# Side-chain replacements in a minibinder against a PilT domain protein

The target was a PilT protein domain protein from Thermodesulfobacteriota, possibly a single domain of a longer chain. The binder was a 70-residue helical minibinder.

Target sequence: MERIKKLSGTTVGIDTAPLIYFIEEKPPYLSVLEPFFAEMEKGSFLVSTSTITLLEVLVYPMRAGNYSLASEYKDILLHSKMITVEISHSISERAAGLRAKHNIRTPDALQICAAIETGADYFLSNDLRLPDIPSIKIITLDSLI

Starting binder: DIDYGGLTPEQIERNVAYLAAFLLGESLLRQFKGDPAIVAEVRRILREARPANLAEVRALYARLEEIARQ

Predicted complex (target, then binder):
Amino acid sequence: MERIKKLSGTTVGIDTAPLIYFIEEKPPYLSVLEPFFAEMEKGSFLVSTSTITLLEVLVYPMRAGNYSLASEYKDILLHSKMITVEISHSISERAAGLRAKHNIRTPDALQICAAIETGADYFLSNDLRLPDIPSIKIITLDSLI
Amino acid sequence: DIDYGGLTPEQIERNVAYLAAFLLGESLLRQFKGDPAIVAEVRRILREARPANLAEVRALYARLEEIARQ
């Protein structure tokens, strides 16, 4: 709670994992993600992601033929206060540049560069192997506990 | 492909619905089509409740389901 309030007034980029950990109710991260998403909904800070997240969450419901579940994921990403950006030519070019300099997989590079394009101050990830990137500060869920 | 930590399909559906209610109560409002007074009341409750944890989200969801049955 206290550490999450320090995000006030910033923009935080995320990948798919924070949503999935919330849905899984995964300890210890649920105790962080509940207040994180509550503060986002209040407007304390902005949260951004990309349509890579949309792609990743839609696979399961589409494979299962569960169109109601797919619709709920679309509502979460496209009709909440979360900012979900499309992968533009600019984001793709920046991601290529990032991959040219670092050993980062394409989905990670796209998510990070989407966050940069939204002016994110932080990128929230539990992947400890992500390199330092000058344009954005990578933080972990553990750092918010 | 996402591994939901061994959750059943029913658990996944319920927990995604709770996430939607937590972040955007309007997904639940689609269940109340056709009665503007119920939609307005549901929207007011979701705006004011501002749930801070899953227990509060589940309690709000149960209340909205009960309203919808009337």

The site was mostly helical. Its hydrophobic and aromatic residues included the target's I20, F22, I23, F37, Y60, L69, Y73 and I76, accompanied by charged residues such as E24, E25, E34, E41 and R63. The starting binder met this surface mainly with its N-terminal loop and first helix.

All structures and binding outcomes here were predicted by modelling, and none was measured. Each variant was made from the running best and compared with it.

## Y4N

With Y4N, the binder was predicted to bind the target far less tightly. Y4, in the binder's N-terminal loop, had rested against the target's I20, I23 and Y60 and hydrogen-bonded to its Y73. The variant could not be placed reliably on the target. Asparagine can form hydrogen bonds, but it probably lacked the reach and broad surface of the tyrosine ring. The starting design remained the running best.

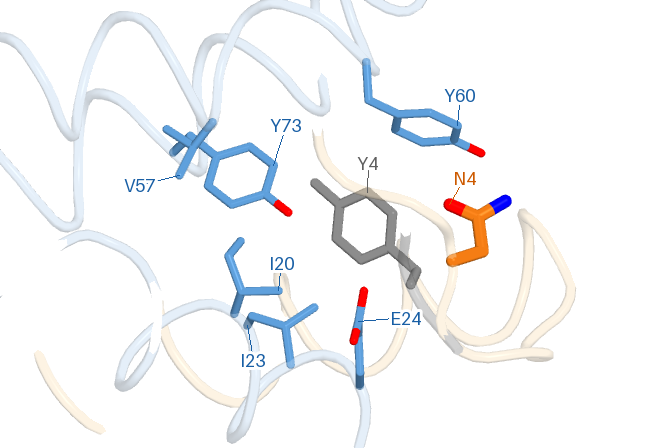
Y4N beside target I20, I23, Y60 and Y73, with the old side chain gray, the new one orange and target residues blue. Dashes in these pictures mark polar contacts in a single prediction; a bond that most other predictions lack is treated as absent in the text.

## V16A

With V16A, the modelled association with the target improved. In the binder's first helix, valine had pressed against the target's I23, L69 and Y73. Alanine only grazed these residues, along with E72 and I76.

Nearby, the binder's I12 gained contact with target L69, its E13 hydrogen-bonded to target S68, and its L7 switched from target I23 to E24. Binder F22 and L23 lost their contacts with target F22 and M40, respectively. A smaller side chain that favors helices may have let the whole helix settle more comfortably. V16A was carried forward.

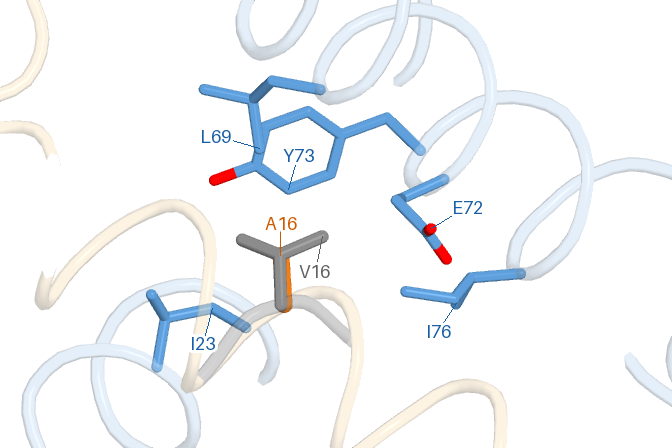
V16A with target I23, L69, E72, Y73 and I76.

## R63E

The next replacement modelled was R63E, and it appeared to impair binding severely. The binder's R63, in its third helix, had no lasting contact with the target, yet reversing its charge left the complex without a dependable model. The interface contacts did not explain this, and arginine was kept.

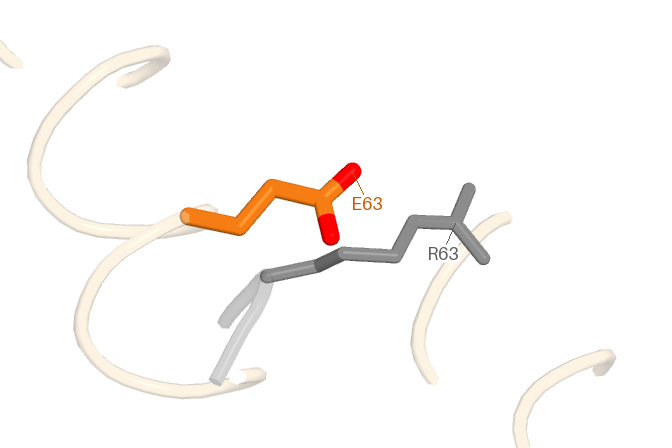
R63E in the binder, with no target residue near enough to draw.

## G5H

With G5H, predicted binding was much weaker. The binder's G5 had hydrogen-bonded through its loop backbone to target E24, and no convincing complex emerged with histidine. Glycine allows backbone angles that other residues resist, so the replacement may have distorted the loop or crowded it. Glycine stayed.

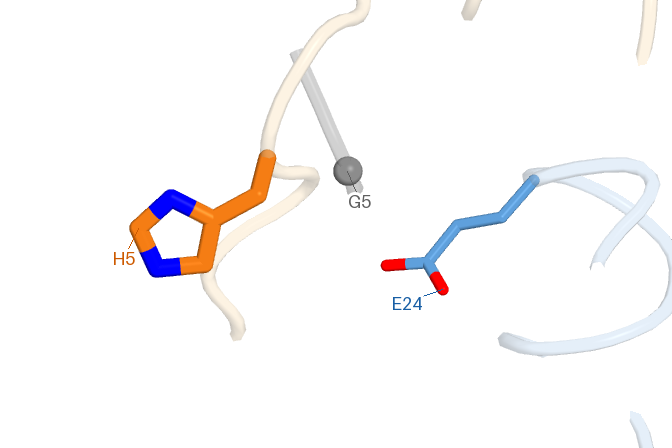
G5H beside target E24.

## A16F

With A16F, the computed association deteriorated sharply. The binder's alanine had lightly touched target I23, L69, E72, Y73 and I76, whereas the phenylalanine variant had no trustworthy placement. Alanine had now outperformed both valine and phenylalanine, suggesting that there was little room where the helix passed over this patch. A16 was retained.

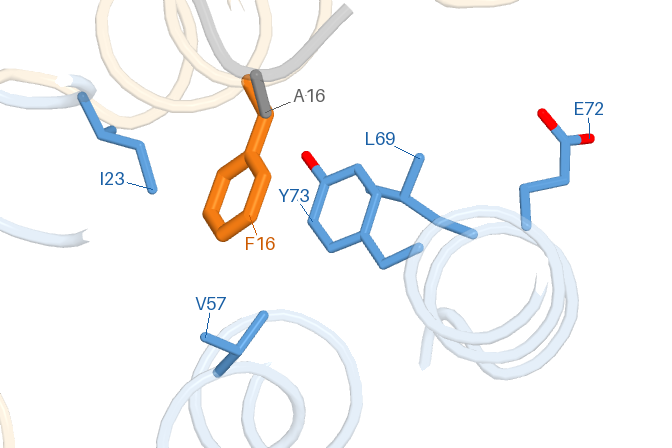
A16F among target I23, V57, L69, E72 and Y73.

## L23M

Modelling L23M suggested that it impaired binding. In the running best, the binder's L23 lay against target F37 and I76. Methionine kept I76 but exchanged F37 for E41. Binder L19 picked up target F37, while binder S27 lost target E41. The branched leucine may have fitted this hydrophobic spot better than a flexible chain that strayed toward a charged neighbor. Leucine stayed.

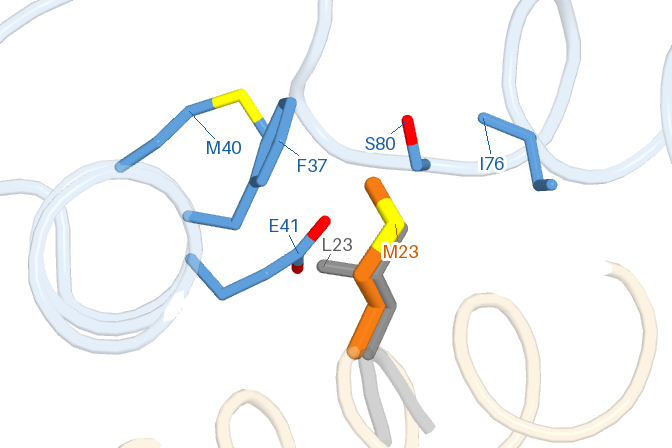
L23M with target F37, M40, E41, I76 and S80.

## E26H

With E26H, the binder was predicted to bind more tightly. At this position in the first helix, glutamate and histidine both contacted target A38 and E41. Histidine removed a negative charge beside the target's glutamate and offered a flat ring in its place, and either change could have helped. Binder L23 also gained contact with target E41, although binder R50 lost its salt bridges to target E25 and E34. This variant became the running best.

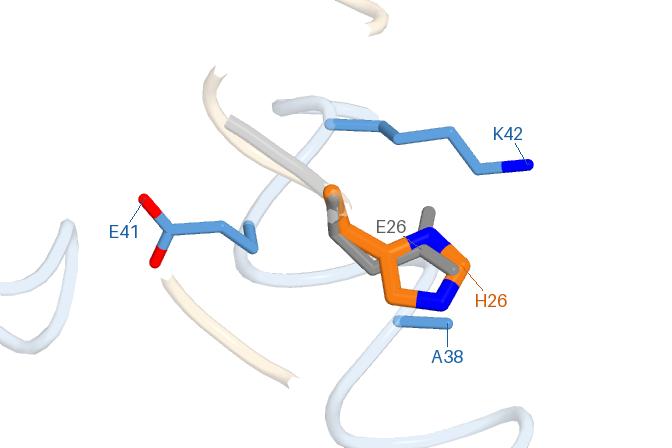
E26H beside target A38, E41 and K42.

## H26N

With H26N, the modelled association deteriorated greatly. The binder's histidine had covered target A38 and E41, but with asparagine the binding arrangement became uncertain. Since asparagine is neutral, removing the original negative charge was evidently not enough. The size or shape of the ring probably mattered too, and H26 was kept.

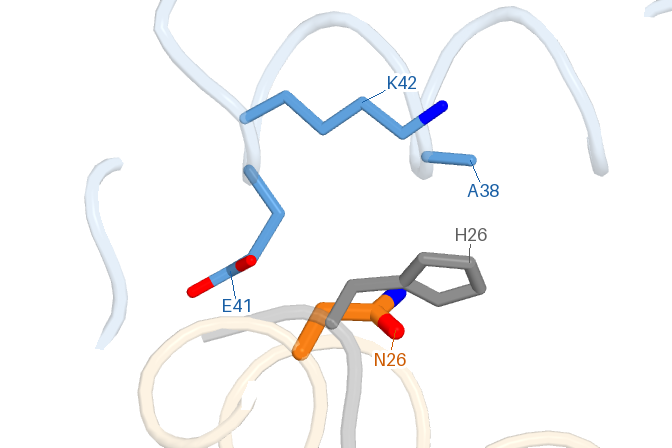
H26N beside target A38, E41 and K42.

## S27I

The replacement S27I was predicted to impair binding heavily. The binder's small, polar S27 had sat against target E41, and the isoleucine variant yielded no reliable complex. A bulky, branched hydrocarbon may have been hard to accommodate beside that charged residue. Serine remained.

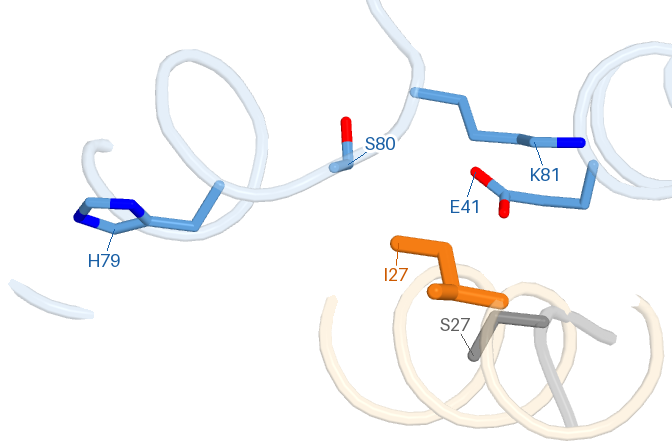
S27I with target E41, H79, S80 and K81.

## L19M

With L19M, the binder appeared to bind more tightly in the model. Leucine, midway along the binder's first helix, had contacted target L19, F22 and I76. Methionine kept these and also reached I23 and F37. Its longer, unbranched chain probably filled this hydrophobic recess more completely. Binder R50 also regained its salt bridges to target E25 and E34.

L19M was carried forward. The same exchange had lowered predicted binding at binder position 23, one helical turn away, which shows how much the value of a side chain depends on its surroundings.

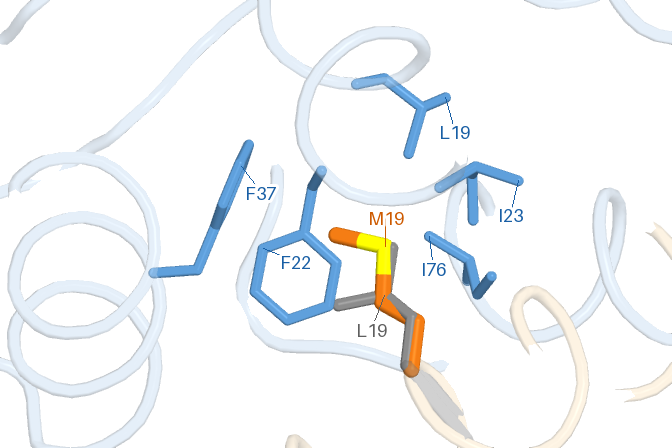
Binder L19M among target L19, F22, I23, F37 and I76.

## R30E

With R30E, the predicted association deteriorated drastically. The binder's R30 had formed a salt bridge with target E41 and a hydrogen bond to that residue's backbone. It had also touched target K42 and K81, despite sharing their positive charge. Glutamate might have suited the lysines, but it could not replace the bonds to E41 and might have repelled it. The complex could not be modelled with confidence, and the running best was unchanged.

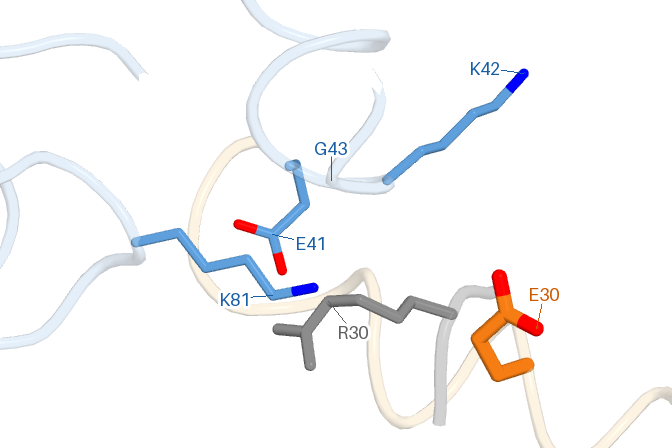
R30E with target E41, K42, G43 and K81.

## R30E and P51T

Modelled together, R30E and P51T appeared to enhance binding. The binder's E30 touched target K42, giving up arginine's bonds to E41 but also its like-charge encounter with K81. Position 51, in the binder's second helix, had no persistent target contact as either proline or threonine.

Elsewhere, binder R14 gained a salt bridge to target E25, the backbone of binder A17 hydrogen-bonded to target E72, and binder Y18 met target F22. Binder S27 lost target E41, and binder R50 lost target E25.

Because R30E alone had fared so poorly, P51T seemed to change how it was accommodated, perhaps by freeing the backbone from proline's constraint. P51T was never tried alone, so the gain could only be assigned to the pair. Both were carried forward.

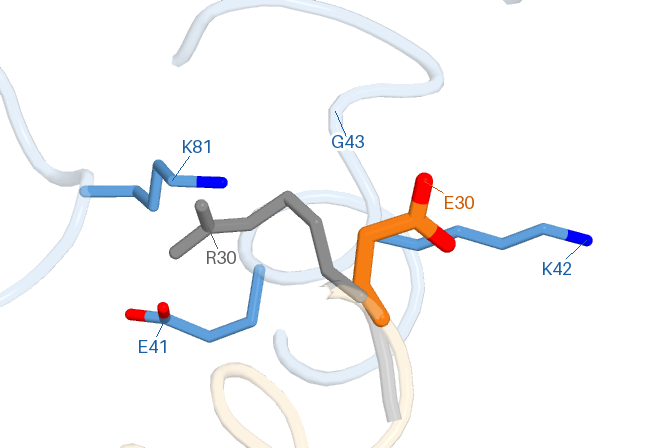
R30E in the double variant, with target E41, K42, G43 and K81.

## F22S

With F22S, the binder was predicted to bind less tightly. Its F22 ring had spread over target F22, E34, F37 and A38, while serine held no stable contact with the target. A new hydrogen bond from binder Y18 to target E34 apparently did not make up for the lost aromatic surface. Phenylalanine was retained.

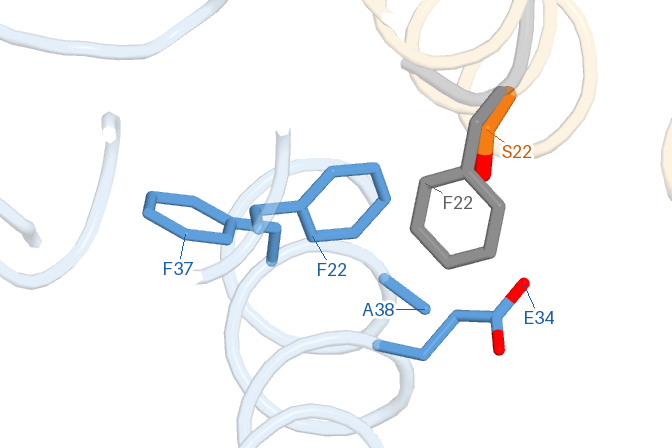
Binder F22S with target F22, E34, F37 and A38.

## D1E

With D1E, the computed association seemed to hold. The binder's N-terminal aspartate had formed a salt bridge with target R63, whereas the longer glutamate only brushed it. Ion pairs at a flexible chain end often contribute little, which may explain the indifference. The running best kept D1.

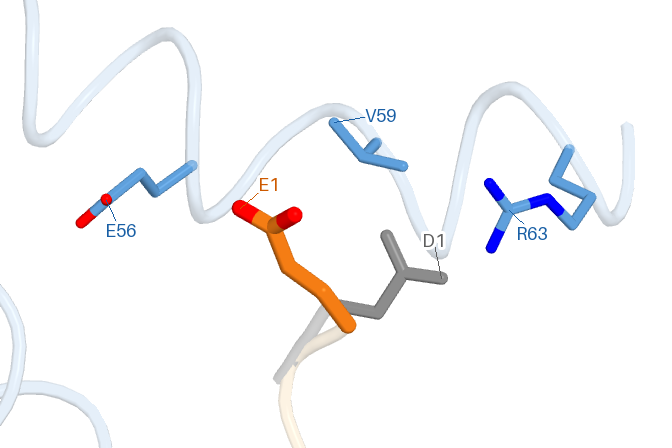
D1E near target E56, V59 and R63.

## R14E

The next replacement, R14E, appeared to impair binding in the model. The binder's R14, in the first helix, had formed a salt bridge with target E25, and glutamate made no lasting contact. Binder L7 also lost target E24, and binder N15 lost target E25. A negative charge probably pushed this region away from the two acidic residues. Arginine stayed.

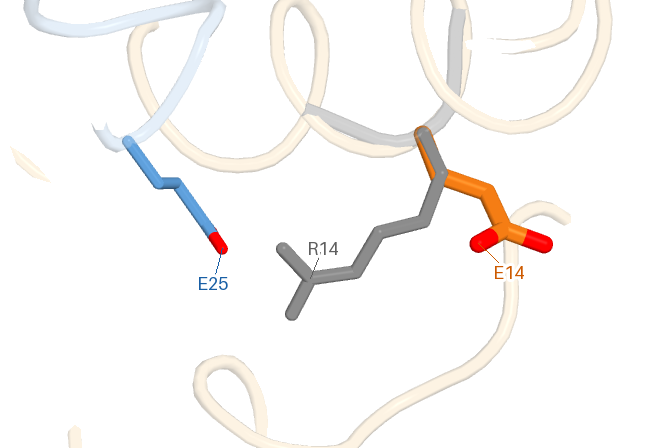
R14E beside target E25.

## L7F

With L7F, predicted binding was weaker. Leucine and phenylalanine in the binder's loop both leaned on target E24, so the larger ring found no new partner. Binder A16 gained contact with target E72, but that glutamate lost its hydrogen bond to the backbone of binder A17 and its salt bridge to binder R58. The extra bulk may have shifted the binder at the expense of these polar interactions. Leucine was kept.

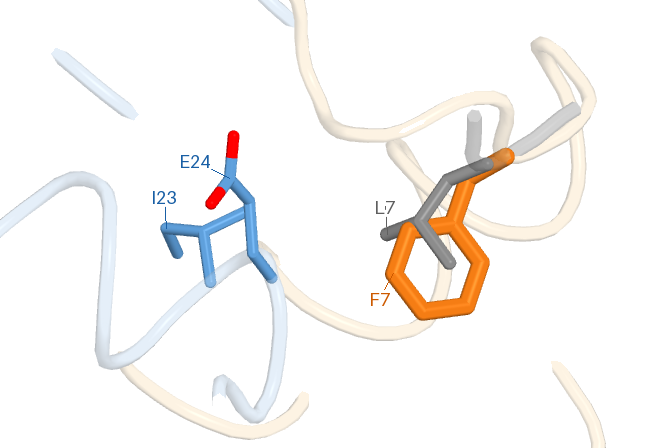
L7F beside target I23 and E24.

## D3H

With D3H, the modelled association stayed about the same. Aspartate in the binder's loop had only skimmed target E24, and histidine made similarly faint contact with I20 and E24. The salt bridge between binder D1 and target R63 disappeared, again with little apparent cost. The replacement was not adopted.

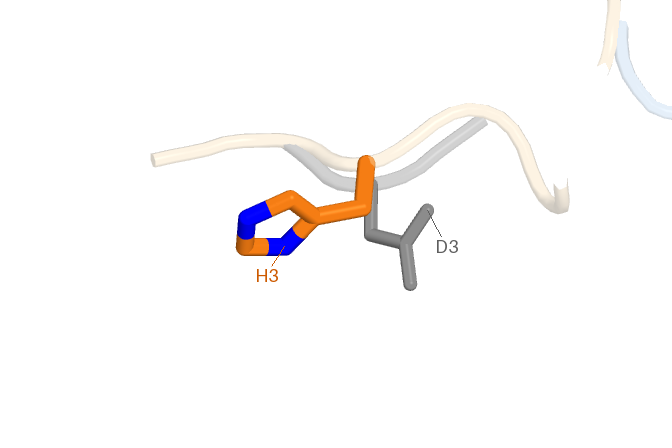
D3H in the binder, with no target residue near enough to draw.

## The final design

The best design overall combined V16A, L19M, E26H, R30E and P51T. It was predicted to bind far better than the starting design, and its interface was modelled with confidence.

Final binder: DIDYGGLTPEQIERNAAYMAAFLLGHSLLEQFKGDPAIVAEVRRILREARTANLAEVRALYARLEEIARQ

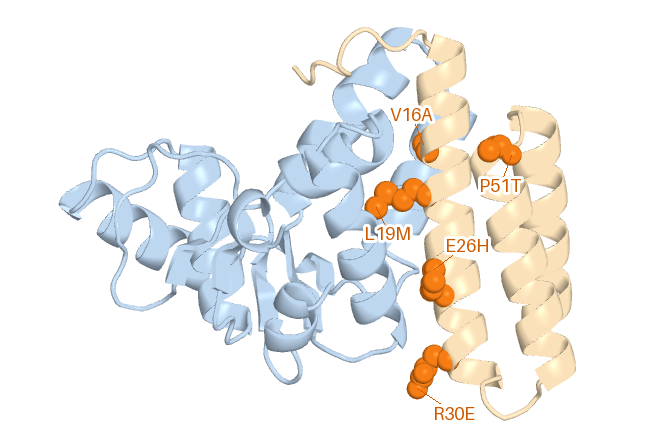
The final complex, with the target pale blue, the binder pale orange and side chains that differ from the start as orange spheres.

## What this target wants from a binder

The predictions favored a closely fitted hydrophobic face on the binder's first helix. Methionine at 19 reached into the recess formed by target L19, F22, I23, F37 and I76, flanked by an aromatic ring at binder position 22 and leucine at 23. Position 16 did best with a small side chain, alanine. In the binder's loop, the models favored tyrosine at 4 against target I20, I23, Y60 and Y73, glycine at 5, and leucine over phenylalanine at 7.

Around that core, they favored a positive side chain at binder position 14 facing target E25, and histidine at 26 over target A38 and E41. Glutamate at binder position 30 was favored only in company with threonine at 51. Binder positions 1 and 3 tolerated the replacements tried.

The changes to avoid, by these predictions, were added bulk at binder positions 5, 7, 16 and 27, small polar substitutes for the rings at 4, 22 and 26, and charge reversal at 14, at 63 or at 30 alone. The results at binder positions 51 and 63 suggested that residues away from the interface deserve care as well.